# Designing a minibinder against an anti-sigma factor antagonist

The target was a bacterial anti-sigma factor antagonist.

Target sequence: MQIQDRKVDDILVVQPLEKRIDASVATEFKGKMVDWINTGSTRIVLDLSNVDFIDSSGLGAIVSSLKTIGNNGDLVISGIKETVMSLFRLTRMNRVFQIFSSEQEAIQALSKR

Starting minibinder, 72 residues: QKLLKDISEEFKKFVREKIGSSKENSIAVYLGEFDGKIFFAIFDEGEVHVFASADPLDPSKIEEYTLEEFLQ

This is the structural model for those sequences.
């Protein structure tokens, strides 16, 4: 699974380069998120701007990452496409995650916390 | 080691029977293992049902959570 990651201060920006986050990559994606969280990167922007599709396994990996952070940080989403937003609305994940139109807005929001 | 797919299908079948759901429209999501229990969610008609079990073969040990309780 191809993922770009970078730090802005103590904020980790994670950008999957895959068009799909599905059962073929969900375990690897979750594993990378857990590794980052366990090594201290607990304020995360997940940039989904390259992602056209997420299935239930991909959604489970994203929700599981939020649970892994717990009260120790934040996970926010940026750049979500309409196909993925429809899944988030259907599952009410748009009420669980704060969603921003851009990475810059997401980074600024986490910086104020 | 059990395959995640096999465990998920067994839990999904049991949970449908428990909640009385006939659900071609439900979405089942494996959430992972936390505190020695396997967690999953069923999304059905805009409602979320979170379930956990320490023993997937014993229906009396399945616990229900709200999504908010799970995420805390």
């Amino acid at each position: 699974m191809q993922i770009q990651d970078r730090k802005v201060d103590d904020i980790l920006v994670v950008q999957p380069l895959e068009k799909r986050i599905d059962a073929s990559v969900a375990t690897e994606f979750k594993g990378k998120m857990v590794d980052w969280i366990n090594t201290g990167s607990t304020r995360i922007v997940l940039d989904l701007s390259n992602v056209d599709f997420i299935d239930s396994s991909g959604l489970g990996a994203i929700v599981s990452s939020l649970k892994t952070i717990g009260n120790n940080g934040d996970l926010v989403i940026s750049g979500i496409k309409e196909t993925v937003m429809s899944l988030f609305r259907l599952t009410r994940m748009n009420r669980v995650f704060q969603i921003f139109s851009s990475e810059q807005e997401a980074i600024q929001a986490l910086s104020k916390r | 080691q059990k395959l995640l797919k096999d465990i998920s299908e067994e839990f999904k079948k049991f949970v449908r029977e428990k909640i009385g759901s006939s659900k071609e429209n439900s979405i089942a999501v494996y959430l992972g293992e936390f505190d020695g229990k396997i967690f999953f969610a069923i999304f059905d008609e805009g409602e979320v049902h979170v379930f956990a079990s320490a023993d997937p073969l014993d229906p009396s040990k399945i616990e229900e959570y709200t999504l908010e309780e799970f995420l805390q």

All structures and effects on binding described here came from computational prediction, not from laboratory measurement.

## The binder residues facing Met93 and Lys67

Trial 1 made the mutations S8N+F14E+F43L+F70V. The binder's Ser8 and Phe14, in its first helix, had no steady contact with the target. Phe43, on its second strand, rested against the target's Thr91 and Met93, while Phe70, in its second helix, lay against the target's Lys67 and made a backbone hydrogen bond to it.

The combination was predicted to be very harmful compared with the starting design, and the variant could not be placed reliably on the target. Two aromatic rings at the interface had become smaller side chains, and a third had become a charged one, which may have disturbed the binder's own fold. No single mutation could be blamed.

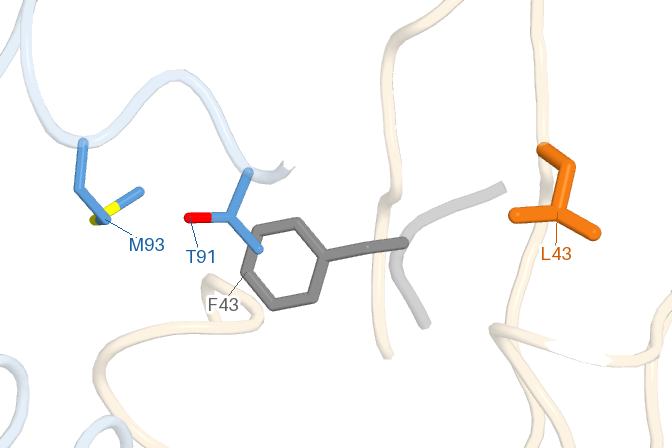
F43L beside the target's Thr91 and Met93, with the variant overlaid on the earlier pose, the old side chain in gray, the new one in orange and target residues in blue. Each close-up shows one of several predicted models, with close polar atoms joined by dashes; some don't hold up in repeat predictions, and the text doesn't count them.

Trial 2 applied K13D+F34Y+F43L+L67I to the starting design. The binder's Lys13 had no lasting contact, and its Phe34, on the first strand, leaned on the target's Ser64 and Lys67. Phe43 again covered Thr91 and Met93, and the binder's Leu67 only grazed the target's Met93 and Val96.

This set was computed to be strongly unfavorable, with no dependable binding position. It shared F43L with the first trial, which raised the suspicion that leucine covered the Met93 patch less well than a broad ring did. The accompanying mutations left that unproven.

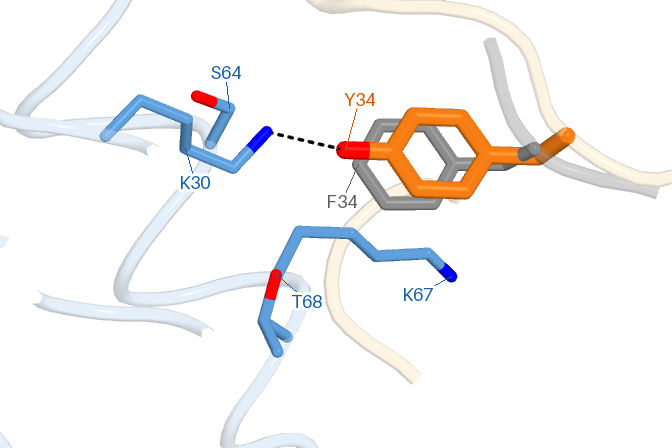
F34Y with the target's Lys30, Ser64, Lys67 and Thr68.

Trial 3 tested F70T alone, replacing the binder ring that lay against the target's Lys67 at a position that also hydrogen-bonded to it through the backbone.

On its own, this mutation was predicted to be severely harmful, and no convincing complex emerged. A lysine has a long hydrocarbon stem below its charged tip, and an aromatic face can cover that stem. Threonine was probably too short to do so, and its branching next to the backbone also suits a helix poorly.

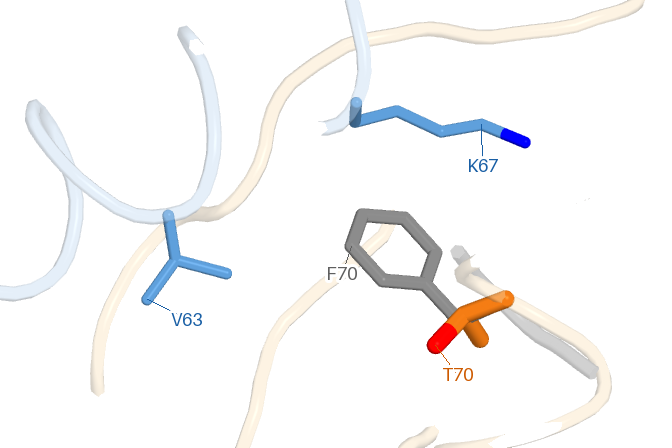
F70T near the target's Val63 and Lys67, with the variant overlaid on the earlier pose.

## The binder's strands and connecting loops

Trial 4 introduced S21A in a binder loop, where the serine made no steady contact with the target.

The mutation was predicted to be harmless, leaving the design about level with the start. Alanine did not engage the target either, so the lost hydroxyl apparently mattered little. The mutation was not kept.

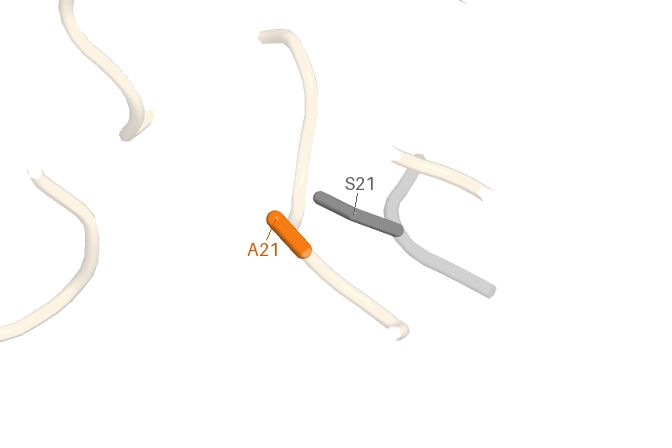
S21A, with no target residue close enough to be drawn.

In trial 5, H49R changed a residue on the binder's third strand that likewise had no regular partner on the target.

The computed effect was essentially neutral. Despite its length and positive charge, arginine found no steady contact, which probably explained the lack of benefit. The starting design remained the running best.

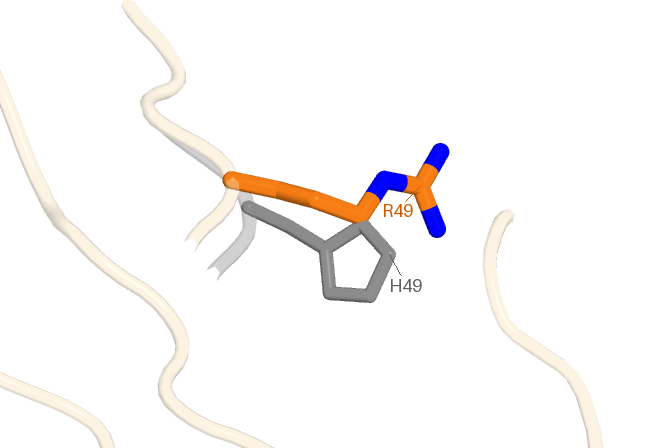
H49R, with no target residue near enough to appear.

Trial 6 combined V29S+F40Y+E45K. Val29, on the binder's first strand, sat against the target's Ser56 and Leu59. Neither Phe40 on the second strand nor Glu45 in the following loop touched the target consistently.

Together they were computed to be favorable, and all three were carried into a new running best. Ser29 formed a hydrogen bond to the backbone of the target's Ser56, while Tyr40 and Lys45 made no steady contacts. The binder's Ile27 now reached Ser56 and its Phe43 reached Leu59, although Phe34 lost touch with Ser64.

A small hydroxyl side chain can approach a backbone closely and satisfy a polar group there, which valine cannot do. That made V29S a plausible source of the gain, but it was never tested apart from the other two.

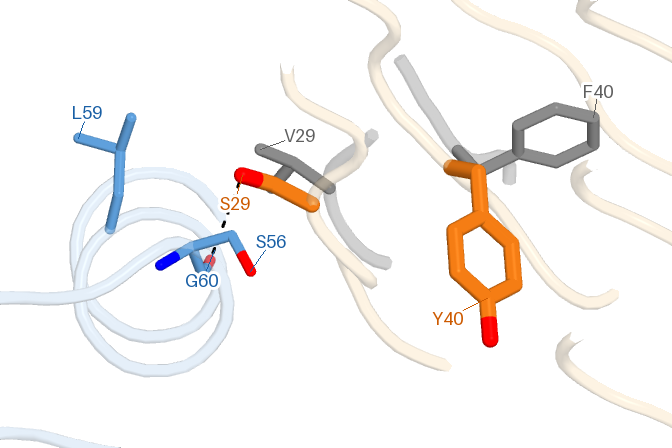
V29S and F40Y, shown with the target's Ser56, Leu59 and Gly60.

## The target helix from Leu59 to Lys67

Trial 7 made the mutation L71I in the binder's second helix, where the leucine touched the target's Leu66 and Lys67.

The swap was predicted to be harmless but no real help, so the running best kept its leucine. Isoleucine held on to Leu66 and gave up Lys67, while the binder's Leu67 settled against the target's Val96. The two isomers offer similar hydrophobic bulk, and the contacts gained and lost may have roughly canceled.

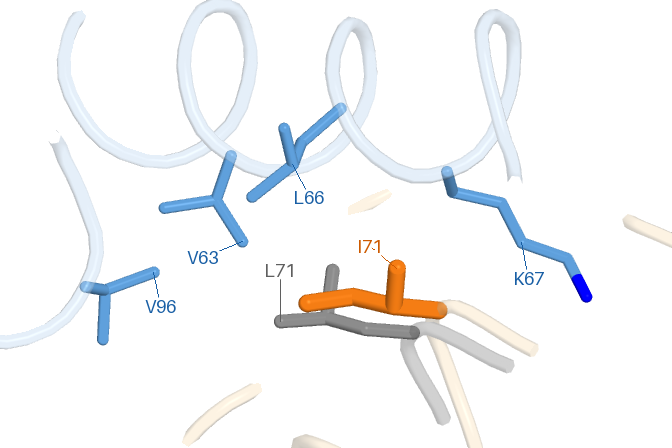
L71I among the target's Val63, Leu66, Lys67 and Val96.

Trial 8 placed V48F on the binder's third strand. The valine had only brushed the target's Thr91 and Met93.

The result was computed to be highly unfavorable. Phe48 did reach the target's Leu59 and Met93, but the binder's Phe43 lost its contacts with those same two residues. The new ring seemed to compete for a patch that was already occupied. A light contact does not necessarily mean that there is room for a larger side chain.

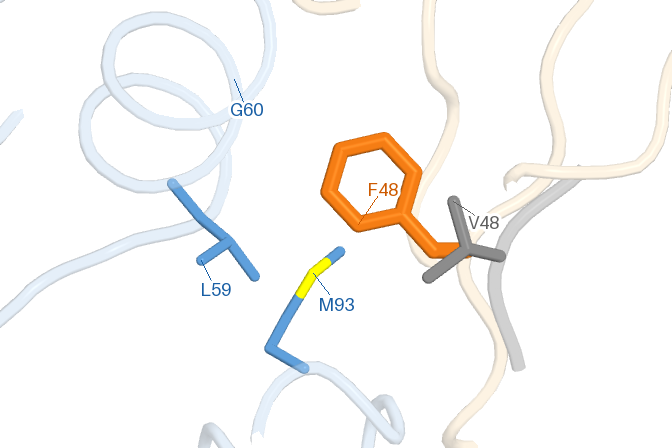
V48F near the target's Leu59, Gly60 and Met93, with the old binder overlaid on the new pose.

Trial 9 tried L31W on the binder's first strand. Leu31 fitted against the target's Gly60 and Val63 and made a backbone hydrogen bond to Ser64.

Tryptophan was predicted to be very harmful here, and the binder no longer had a well-defined place on the target. Glycine's lack of a side chain lets a partner come very close to a helix. Leucine apparently suited that narrow spacing, whereas a rigid double ring probably forced the surfaces apart.

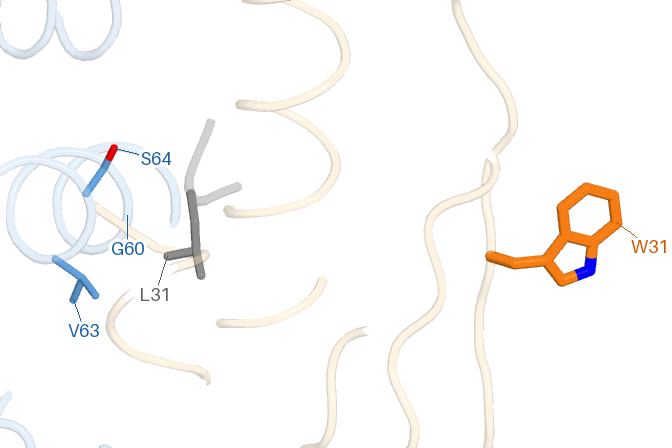
L31W beside the target's Gly60, Val63 and Ser64, with the variant overlaid on the earlier pose.

Trial 10 made F70Y, adding a hydroxyl to the binder ring beside the target's Lys67. Phe70 had both side-chain contact and a backbone hydrogen bond with that lysine.

This mutation was predicted to be helpful and became part of the running best. Tyr70 preserved both interactions, and the binder's Leu31 exchanged its backbone hydrogen bond to Ser64 for a packing contact. Tyrosine keeps the flat face that threonine lacked, and its polar tip may suit the surroundings of a lysine. No new hydrogen bond appeared, however, so the contacts did not fully explain the gain.

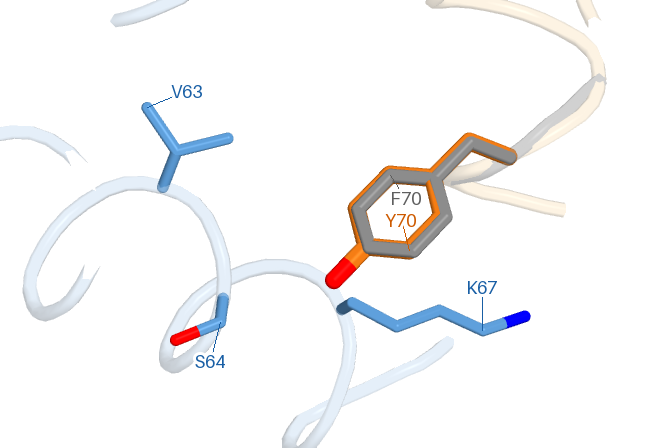
F70Y with the target's Val63, Ser64 and Lys67.

Trial 11 introduced L71N, at the binder leucine that rested on the target's Leu66 and Lys67.

The computed effect was sharply unfavorable, with no trustworthy arrangement of the two proteins. Since isoleucine had been tolerated, the position seemed to need hydrophobic character more than one exact shape. Asparagine's amide would gain little from Leu66 in return for shedding its water.

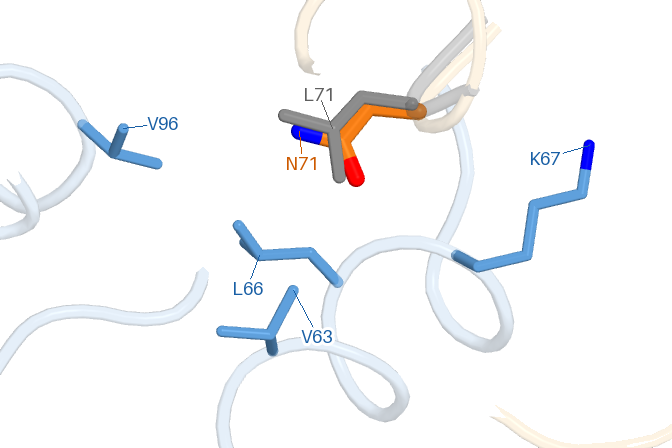
L71N among the target's Val63, Leu66, Lys67 and Val96.

## The binder's sheet and its flanking helices

Trial 12 tested I27R on the binder's first strand, where the isoleucine lay against the target's Ser56.

Arginine was predicted to be extremely harmful, and the complex could not be modelled with confidence. Isoleucine is compact and favors strands. A long, charged replacement may have been hard to accommodate where the strand met the target, or may have weakened the strand itself.

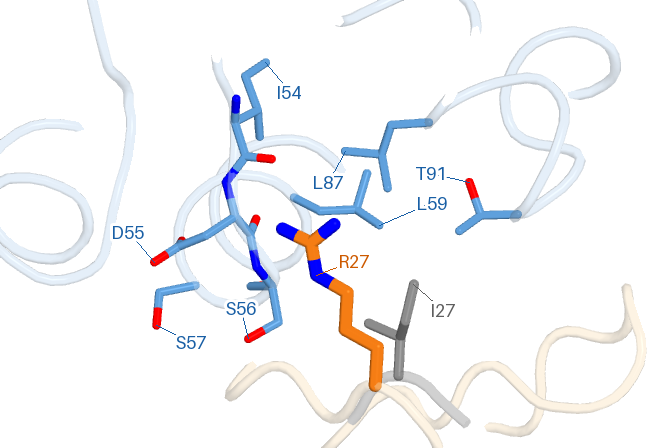
I27R with the target's Ile54, Asp55, Ser56, Ser57, Leu59, Leu87 and Thr91, with the variant overlaid on the earlier pose.

Trial 13 brought together F34Y+V48F+Y70F. In the running best, the binder's Phe34 had no steady contact, Val48 skimmed the target's Thr91 and Met93, and Tyr70 lay against Lys67 with its backbone hydrogen bond intact.

The trio was computed to be strongly unfavorable. Tyr34 reached the target's Lys67, Phe70 kept both interactions with it, and Phe48 touched Val63 and Met93. The binder's Leu31 gained a backbone hydrogen bond to the target's Lys30 but left Ser64, and Phe43 again lost Met93. That repeated displacement pointed toward V48F, although undoing the helpful F70Y could also have contributed.

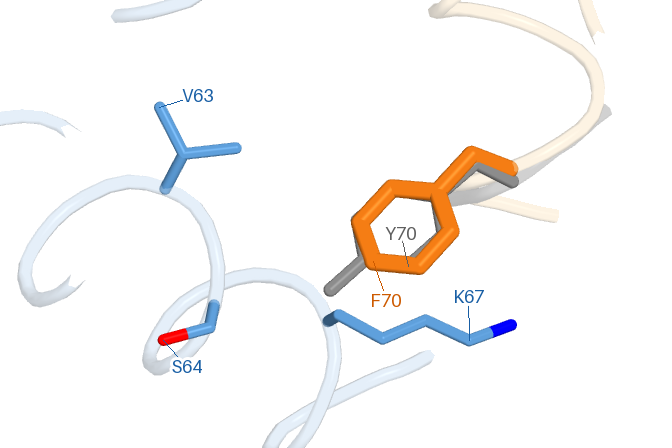
Y70F beside the target's Val63, Ser64 and Lys67.

Trial 14 applied V48F alone, this time to the running best containing Tyr70. The binder's Val48 still made only glancing contact with the target's Thr91 and Met93.

The mutation was once more predicted to be very harmful, and this time it gave no reliable binding position. Phenylalanine had now fared badly in every setting tried, consistent with crowding around the binder's Phe43.

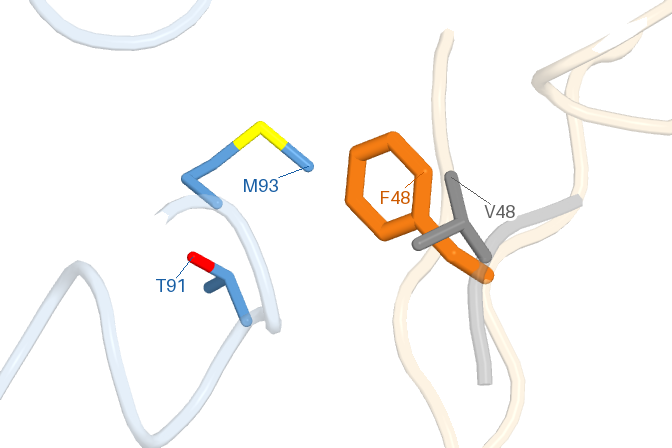
V48F beside the target's Thr91 and Met93.

Trial 15 combined D6E+F34Y+D44F+L71I. The binder's Asp6 in the first helix, Phe34 on the first strand and Asp44 on the second had no steady target contacts. Leu71 touched the target's Leu66 and Lys67.

This combination was computed to be favorable, and the running best took on all four mutations. Tyr34 lay against the target's Lys67, and Ile71 retained only Leu66. The binder's Leu67 gained contact with Val96 and its Tyr70 with Ser64, while Glu6 and Phe44 had no steady partner on the target.

With a tyrosine at both 34 and 70, the lysine may have been better covered. Still, F34Y had also appeared in two losing sets and L71I had been neutral alone, so the credit belonged to the group.

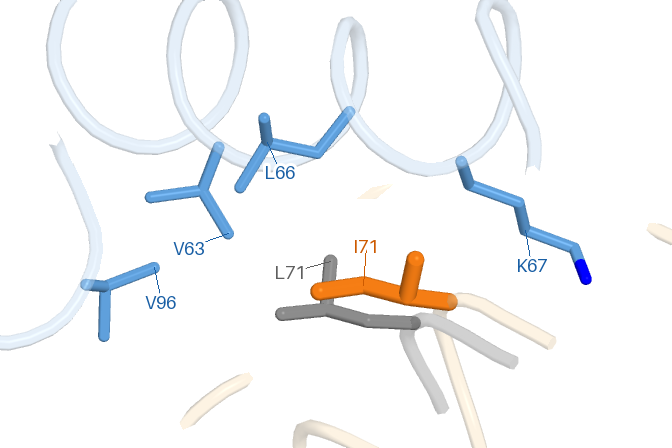
L71I with the target's Val63, Leu66, Lys67 and Val96.

Trial 16 made S29T+F43L+G46W+Q72H. The binder's Ser29 hydrogen-bonded to the backbone of the target's Ser56, and Phe43 spanned Leu59, Thr91 and Met93. In the binder's loops, Gly46 lightly touched the target's Leu90 and Arg92, and Gln72 grazed its Lys67 and Asn71.

The set was predicted to be severely harmful and yielded no credible complex, so it was discarded. Threonine's extra methyl might have hindered the hydrogen bond, leucine might have left the hydrophobic patch underfilled, and tryptophan might have strained a loop that relied on glycine's flexibility. The trial could not separate these possibilities.

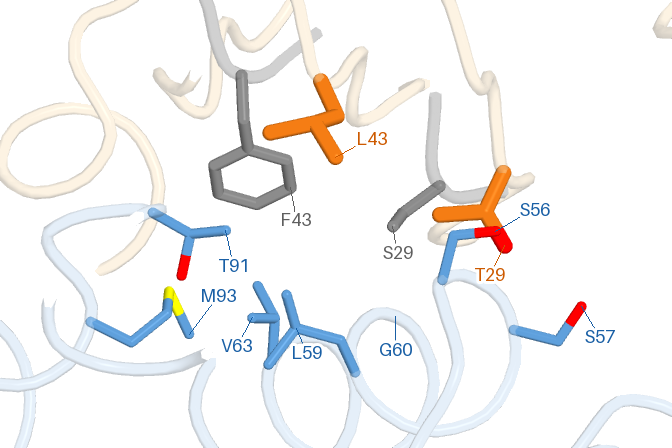
F43L and S29T with the target's Ser56, Ser57, Leu59, Gly60, Val63, Thr91 and Met93.

## The interface as a whole

The best design came from trial 15 and carried D6E+V29S+F34Y+F40Y+D44F+E45K+F70Y+L71I. It was computed to be far more favorable than the start, with a confidently predicted interface.

Final sequence: QKLLKEISEEFKKFVREKIGSSKENSIASYLGEYDGKIFYAIFFKGEVHVFASADPLDPSKIEEYTLEEYIQ

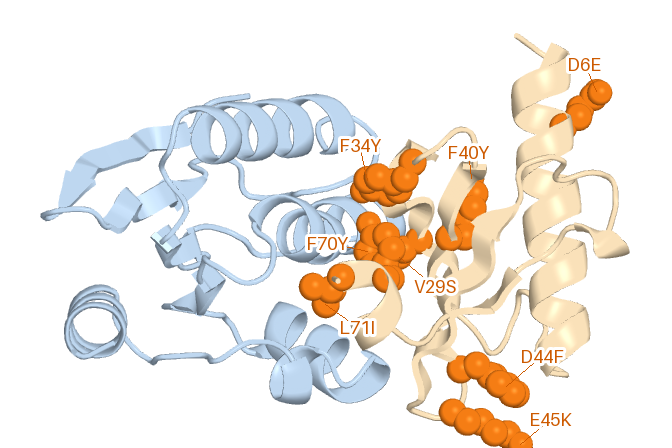
The final complex, with the target in pale blue, the binder in pale orange and the side chains that differ from the start as orange spheres.

The predictions favored a close fit between the binder's first strand and the target helix running from Ser56 to Lys67. The binder's Ile27 rested on Ser56, Ala28 made a backbone hydrogen bond to it, and the small, polar Ser29 bonded to its backbone. Leu31 supplied a medium-sized hydrophobic side chain for the target's Val63 and Ser64. Arginine at 27 and tryptophan at 31 were both strongly disfavored.

At the target's Lys67, the predictions favored an aromatic residue at binder position 70, with tyrosine ahead of phenylalanine and threonine far behind. Tyr34 joined it there, though its separate value was unknown. The target's Leu66 preferred leucine or isoleucine to asparagine at binder position 71, and the binder's Leu67 covered the target's Val96.

On the target's Leu59, Thr91 and Met93, the predictions favored a single ring, the binder's Phe43, with the small Val48 beside it. Phenylalanine at 48 was consistently disfavored, and every variant with leucine at 43 fared badly, although that mutation was never tested alone.